Engineer: The target is uS19, a protein of the small ribosomal subunit, and the site is a patch of its loops and helices.

The target sequence: MSRSVWKGPFVDAYVLKKAAAVRESGRNEVIKIWSRRSTILPQFVGLTFGVYNGQKHIPVNVTEDMIGQKFGEYSPTRTYYGHAADKKAKRK

The starting minibinder, 79 residues long: SREERERREERRLRRYIDIYYRAIVSYLRREDPDEETIEMLLDLMERTVERLERFEREAVEYYLEFIERVREYLRRRRQ

Modelled complex:
Amino acid sequence: MSRSVWKGPFVDAYVLKKAAAVRESGRNEVIKIWSRRSTILPQFVGLTFGVYNGQKHIPVNVTEDMIGQKFGEYSPTRTYYGHAADKKAKRK
Amino acid sequence: SREERERREERRLRRYIDIYYRAIVSYLRREDPDEETIEMLLDLMERTVERLERFEREAVEYYLEFIERVREYLRRRRQ
């Protein structure tokens, strides 16, 4: 059996490490990540991530209702003209 | 009501624990699991499990035993 798609929640190690460093520092820093596939963990709530969409890092302020979803759902690619807000609208 | 808020909090804690648990299991199934990441997830899970204790003691014992078994497994791998 060949290696298959990742099963269950995934999170890149560097995302965890960056988030931990920011929390330890106590600063409000935008955490630049490219890991659109990482799961938004409860530990990330209250932090702001700059999530790469193929062109730029979109600021994403993590809230509790985002837990369990992937960062990429909140950083639409260029192919999401006009519909990105309908699918994964940011909370005001 | 106070009771509704507490039941919702217990469900939230159980959901968070499930996310961490499944992520840890997923890492453990890889051929070369990232031990540092697993340790970080175990710490996060444990802190959440401790918050669940006032709501349900039996589930807490189960999760703490799981955490200890994974930690022991990681210790054995490092030798």

How do they meet?

Analyst: The structures and affinity changes here are all computed predictions, not measurements. Binder helix 1 lies across the target's W6 to V11 loop, its L41, P42 and Q43, and its E64 and I67. Binder helix 2 meets target L16, K17 and Q43.

Engineer: With the starting design as the current lead, what does R30V do?

Analyst: Predicted affinity is about the same. Binder R30, in a loop, rests against target W6, while the shorter valine makes no lasting contact with the target. That packing appears dispensable, but removing it gains nothing, so the change is not kept.

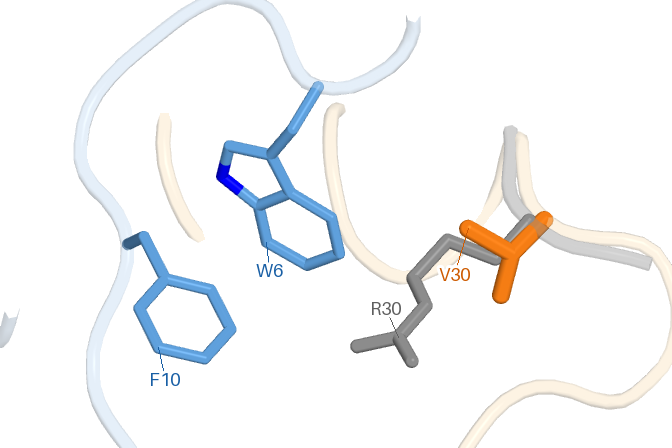
R30V near target W6 and F10, with the old side chain in gray, the new one in orange and target residues in blue. Throughout, dashed lines are the polar contacts of just the one model drawn; the text follows the consensus of the predictions, so the two can differ.

Engineer: What about E36Q, in helix 2?

Analyst: It leaves predicted affinity essentially unchanged. Binder E36 forms a salt bridge with target K17. Glutamine has a similar shape without the charge, and it still lies against that lysine and hydrogen bonds to it, which may compensate.

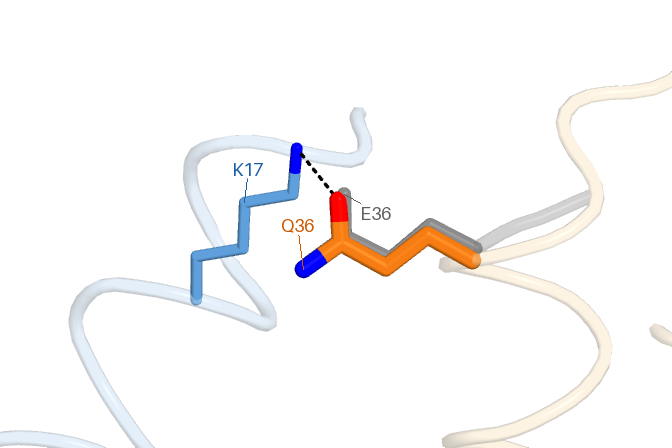
E36Q beside target K17.

Engineer: And A23R, in helix 1?

Analyst: Predicted affinity decreases sharply. Binder A23 sits against target P9, and with arginine the binder has no reliable placement on the target. A long, charged side chain is probably hard to accommodate in this largely nonpolar spot.

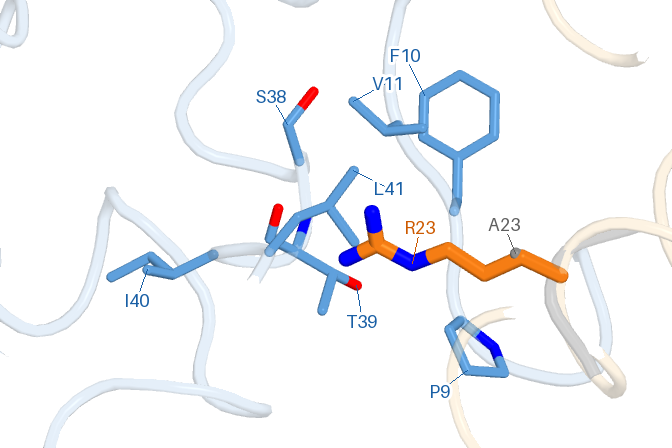
A23R laid onto the earlier design's pose, among target P9, F10, V11 and L41.

Engineer: How does T37A fare?

Analyst: Predicted affinity increases. Binder T37, in helix 2, only grazes target A13 and L16, whereas alanine settles against A13. Binder Y27 and D34 also come to rest on target A13, and Y27 gains a hydrogen bond to its backbone. The smaller side chain seems to let the surfaces close up. This mutant becomes the current lead.

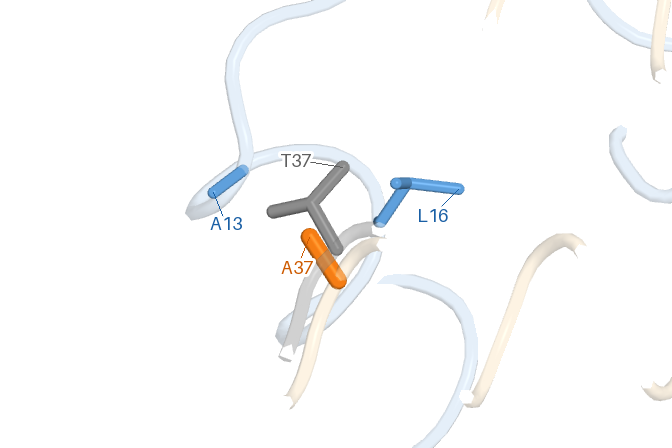
T37A with target A13 and L16.

Engineer: What happens when I19N is added to that?

Analyst: There is a decrease in predicted affinity. Binder I19, in helix 1, lightly touches target P9, L41, P42, I67 and G68. Asparagine packs against target P42 and I67, and hydrogen bonds appear elsewhere, so the contacts don't explain the loss. One possibility is the cost of taking a polar amide out of water and into nonpolar surroundings.

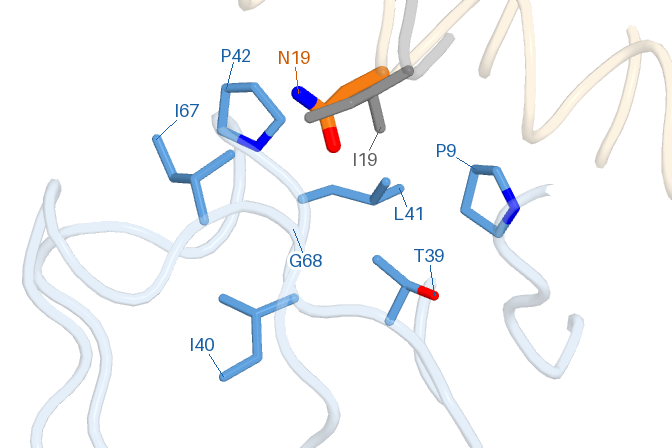
I19N among target P9, L41, P42, I67 and G68.

Engineer: Back at position 23, what does A23M give?

Analyst: About the same predicted affinity. Alanine just brushes target P9 in the current lead, while methionine reaches target P9, F10, V11, T39 and L41. However, binder Y20 loses its hydrogen bond to the backbone of target Q43, and binder Y27 and D34 stop packing against target A13. The gains and losses may cancel, and alanine stays.

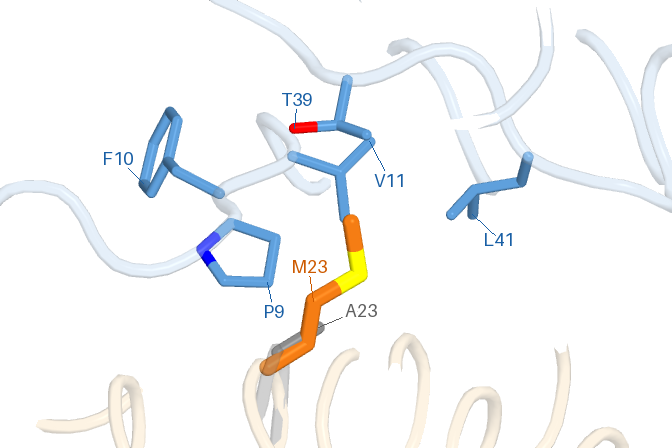
A23M with target P9, F10, V11, T39 and L41.

Engineer: What is the effect of Y16E?

Analyst: Predicted affinity decreases. The ring of binder Y16, in helix 1, lies against target P42 and I67, and glutamate keeps only the proline contact. It offers less nonpolar surface and puts a negative charge near target E64, either of which could hurt.

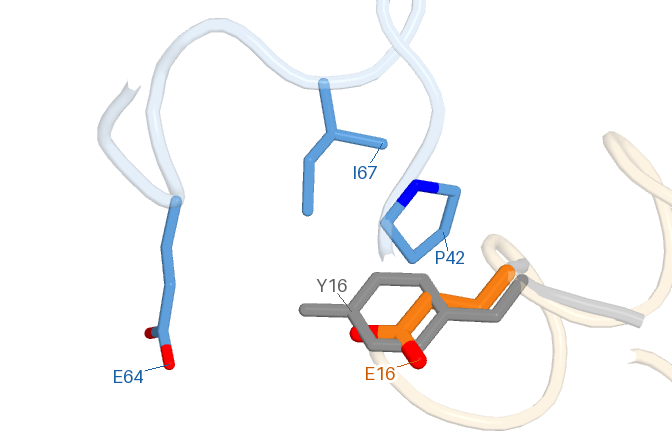
Y16E with target P42, E64 and I67.

Engineer: And S26Y?

Analyst: This change decreases predicted affinity. Binder S26, in helix 1, makes only glancing contact with target P9. Tyrosine reaches target F10, but binder A37 comes away from target A13. Fitting the rigid ring may shift the binder enough to spoil that close approach.

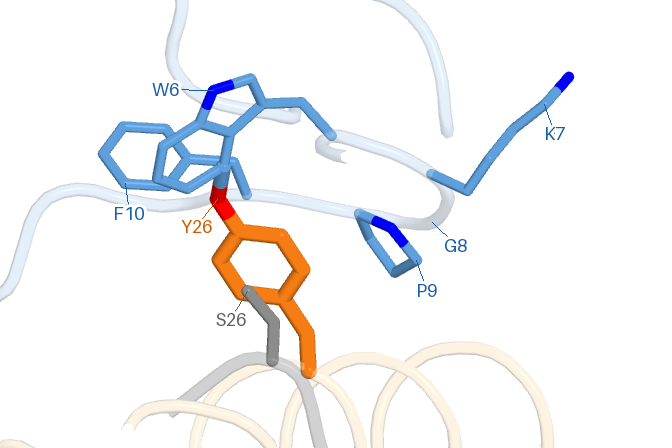
S26Y alongside target W6, K7, G8, P9 and F10.

Engineer: What does Y20K do?

Analyst: It brings a large decrease in predicted affinity. Binder Y20, in helix 1, covers target L41 and P42 and hydrogen bonds to the backbone of target Q43. The lysine mutant has no convincing bound arrangement. A flexible, charged chain is presumably a poor substitute for a flat ring tipped with a hydroxyl.

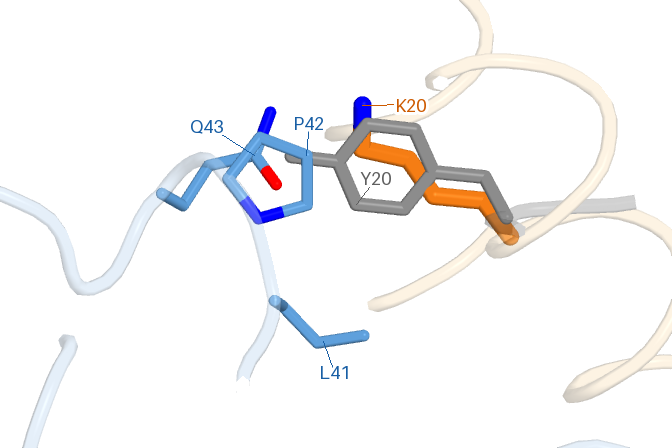
Y20K with target L41, P42 and Q43.

Engineer: How about A37E?

Analyst: Predicted affinity decreases steeply. Binder A37 fits against target A13, and with glutamate the complex cannot be modelled with confidence. There is probably little room for a larger side chain, or for the water a carboxylate needs.

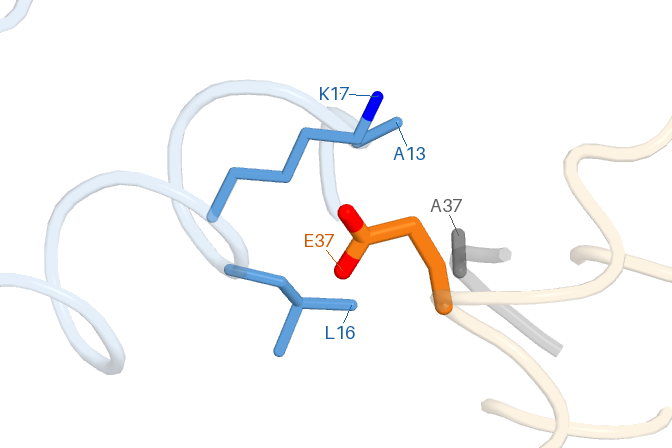
A37E near target A13, L16 and K17.

Engineer: And A37Y at the same position?

Analyst: Again predicted affinity decreases greatly, and the alanine's fit against target A13 gives way to an uncertain pose. Tyrosine is uncharged, so size is the likely common cause. That also fits alanine doing better than threonine.

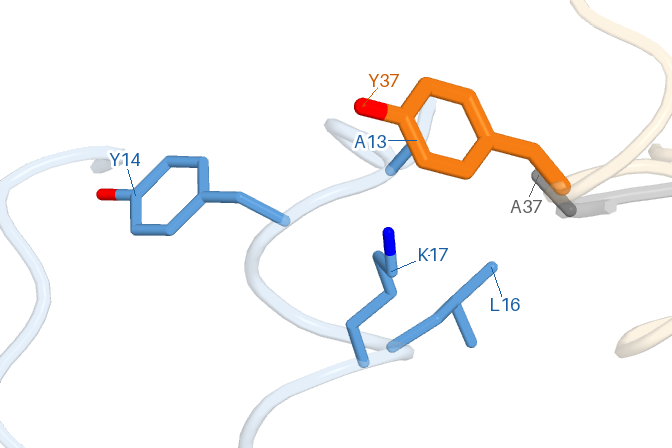
A37Y near target A13, Y14, L16 and K17.

Engineer: What comes of Y16H?

Analyst: An increase in predicted affinity. Histidine keeps the tyrosine's packing against target P42 and I67 and adds a hydrogen bond to target E64, which binder R12 now packs against too. The more compact ring may sit better between those nonpolar residues and the glutamate. The current lead is now T37A + Y16H.

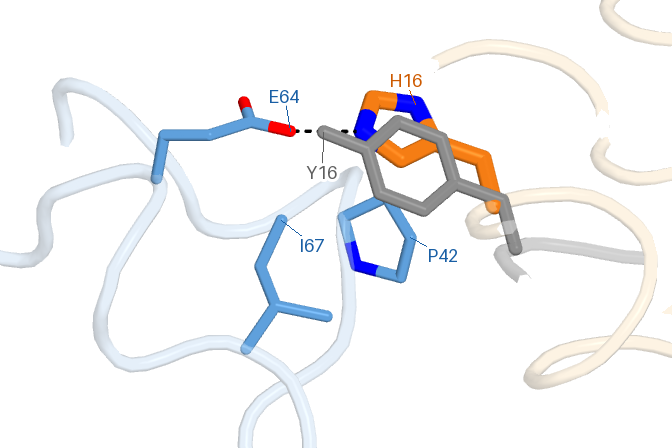
Y16H with target P42, E64 and I67.

Engineer: From there, what does H16F do?

Analyst: Predicted affinity holds about level. Phenylalanine lies against target P42, E64 and I67 but cannot make the histidine's hydrogen bond. That bond therefore seems optional, and a ring somewhat shorter than tyrosine may be what matters. Histidine is carried forward.

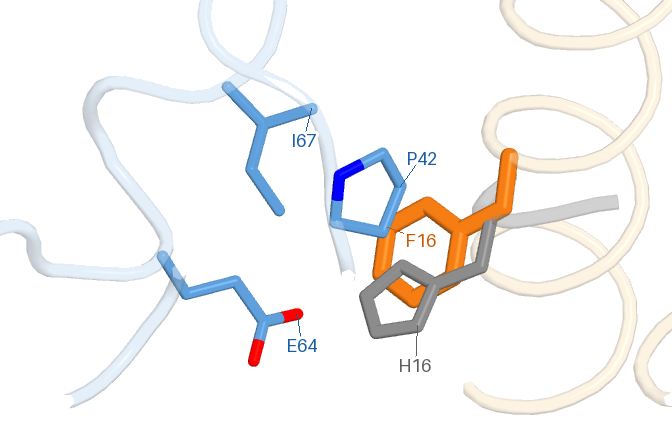
H16F with target P42, E64 and I67.

Engineer: What about A23S?

Analyst: There is no real change in predicted affinity. Alanine skims target P9, and serine skims target P9, V11 and L41, while binder Y20 loses its packing against target L41. With both serine and methionine tolerated, arginine's trouble probably lies in its charge or its extra reach.

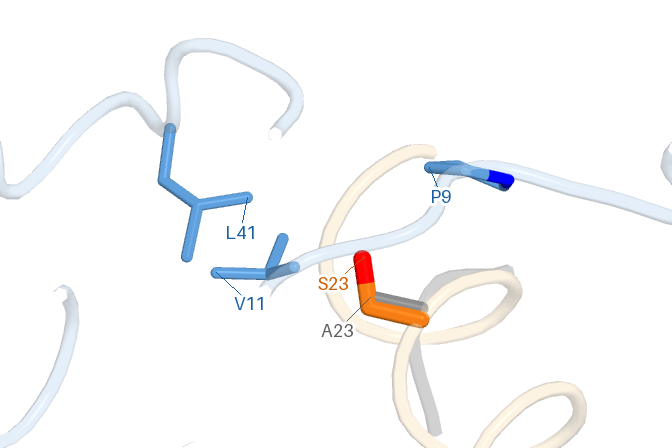
A23S near target P9, V11 and L41.

Engineer: And I19D?

Analyst: Predicted affinity decreases by a wide margin. Binder I19 rests on target I67 in the current lead, and the aspartate mutant finds no dependable position on the target. Burying a charge generally costs more than burying an amide, which would explain why this loss is larger than with asparagine.

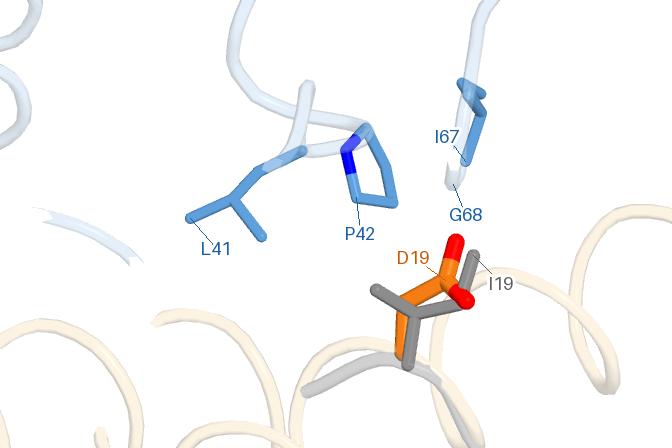
I19D laid onto the earlier design's pose, near target L41, P42, I67 and G68.

Engineer: How does S26R turn out?

Analyst: It increases predicted affinity. Binder S26 hardly reaches target P9 and F10, whereas arginine lies along F10 and hydrogen bonds to the backbone of target G8. Tyrosine also reaches F10, so the difference may be arginine's flexibility and its bond to the loop backbone. The current lead becomes T37A + Y16H + S26R.

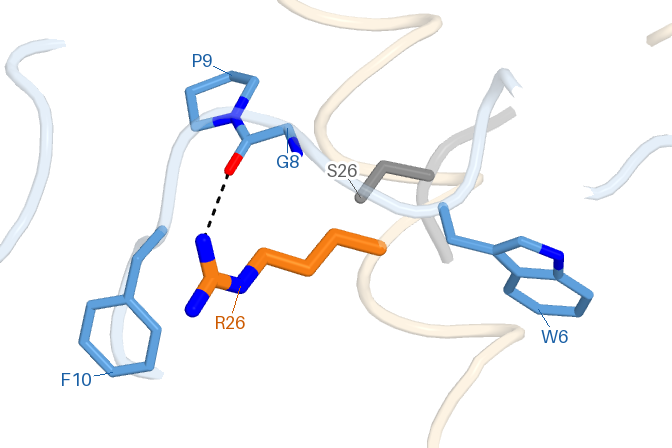
S26R with target W6, G8, P9 and F10.

Engineer: What does L44E do?

Analyst: Predicted affinity stays much as it is. Leucine and glutamate at this helix 2 position both lean on target Q43, and in the mutant binder Y20 gains a hydrogen bond to that glutamine. A polar partner may make the charge easy to accept, but with no clear benefit, leucine stays.

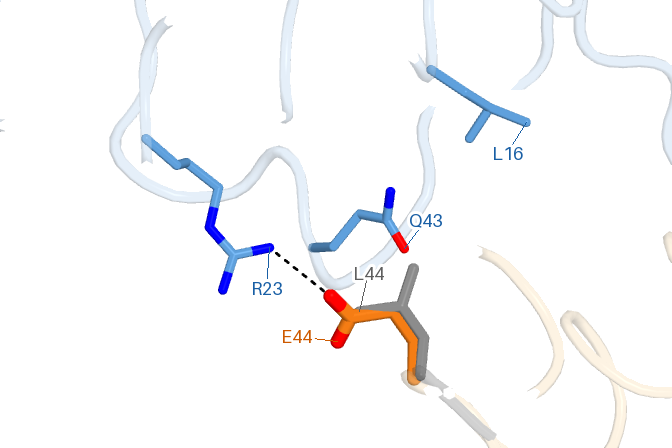
L44E near target L16, R23 and Q43.

Engineer: And E10K?

Analyst: Predicted affinity decreases. Neither glutamate nor lysine at this helix 1 position makes a persistent contact with the target. Far along the helix, binder R29 loses its hydrogen bond to the backbone of target W6, but the contacts don't show why.

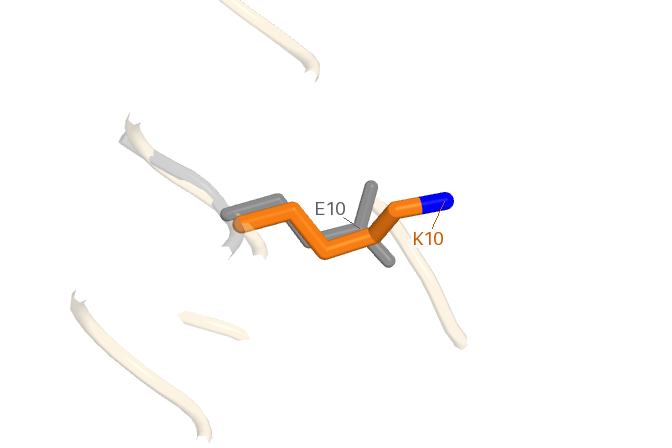
E10K, with no target residue close enough to be drawn.

Engineer: Which design comes out best overall?

Analyst: T37A + Y16H + S26R, with a large increase in predicted affinity over the start and a confidently modelled interface.

Its sequence: SREERERREERRLRRHIDIYYRAIVRYLRREDPDEEAIEMLLDLMERTVERLERFEREAVEYYLEFIERVREYLRRRRQ

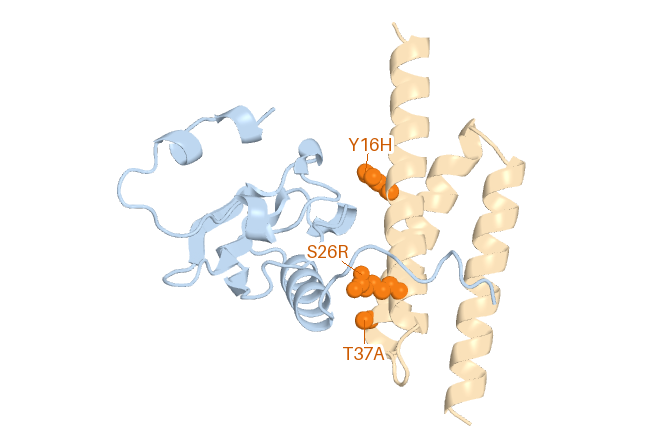
The whole final complex, with the target pale blue, the binder pale orange and the side chains of T37A + Y16H + S26R as orange spheres.

Engineer: So what does this target want from a binder?

Analyst: The predictions favor rings and nonpolar side chains over target P42 and I67: histidine or phenylalanine at binder position 16, isoleucine at 19, and tyrosine at 20, which also bonds to the backbone of target Q43. They favor a small alanine at binder position 37, close against target A13, and arginine at 26, reaching target G8 and F10.

Around these, binder R15, Y27 and R29 hydrogen bond to the target's backbone, and binder R12 and D34 form salt bridges with target E64 and K17 respectively, though no mutant tests those positions. There is some freedom at binder positions 30, 36 and 44, and position 23 accepts alanine, serine or methionine.

On the binder, the predictions disfavor polar or acidic side chains at 19, larger ones at 37, glutamate at 16, lysine at 10 or 20, arginine at 23 and tyrosine at 26.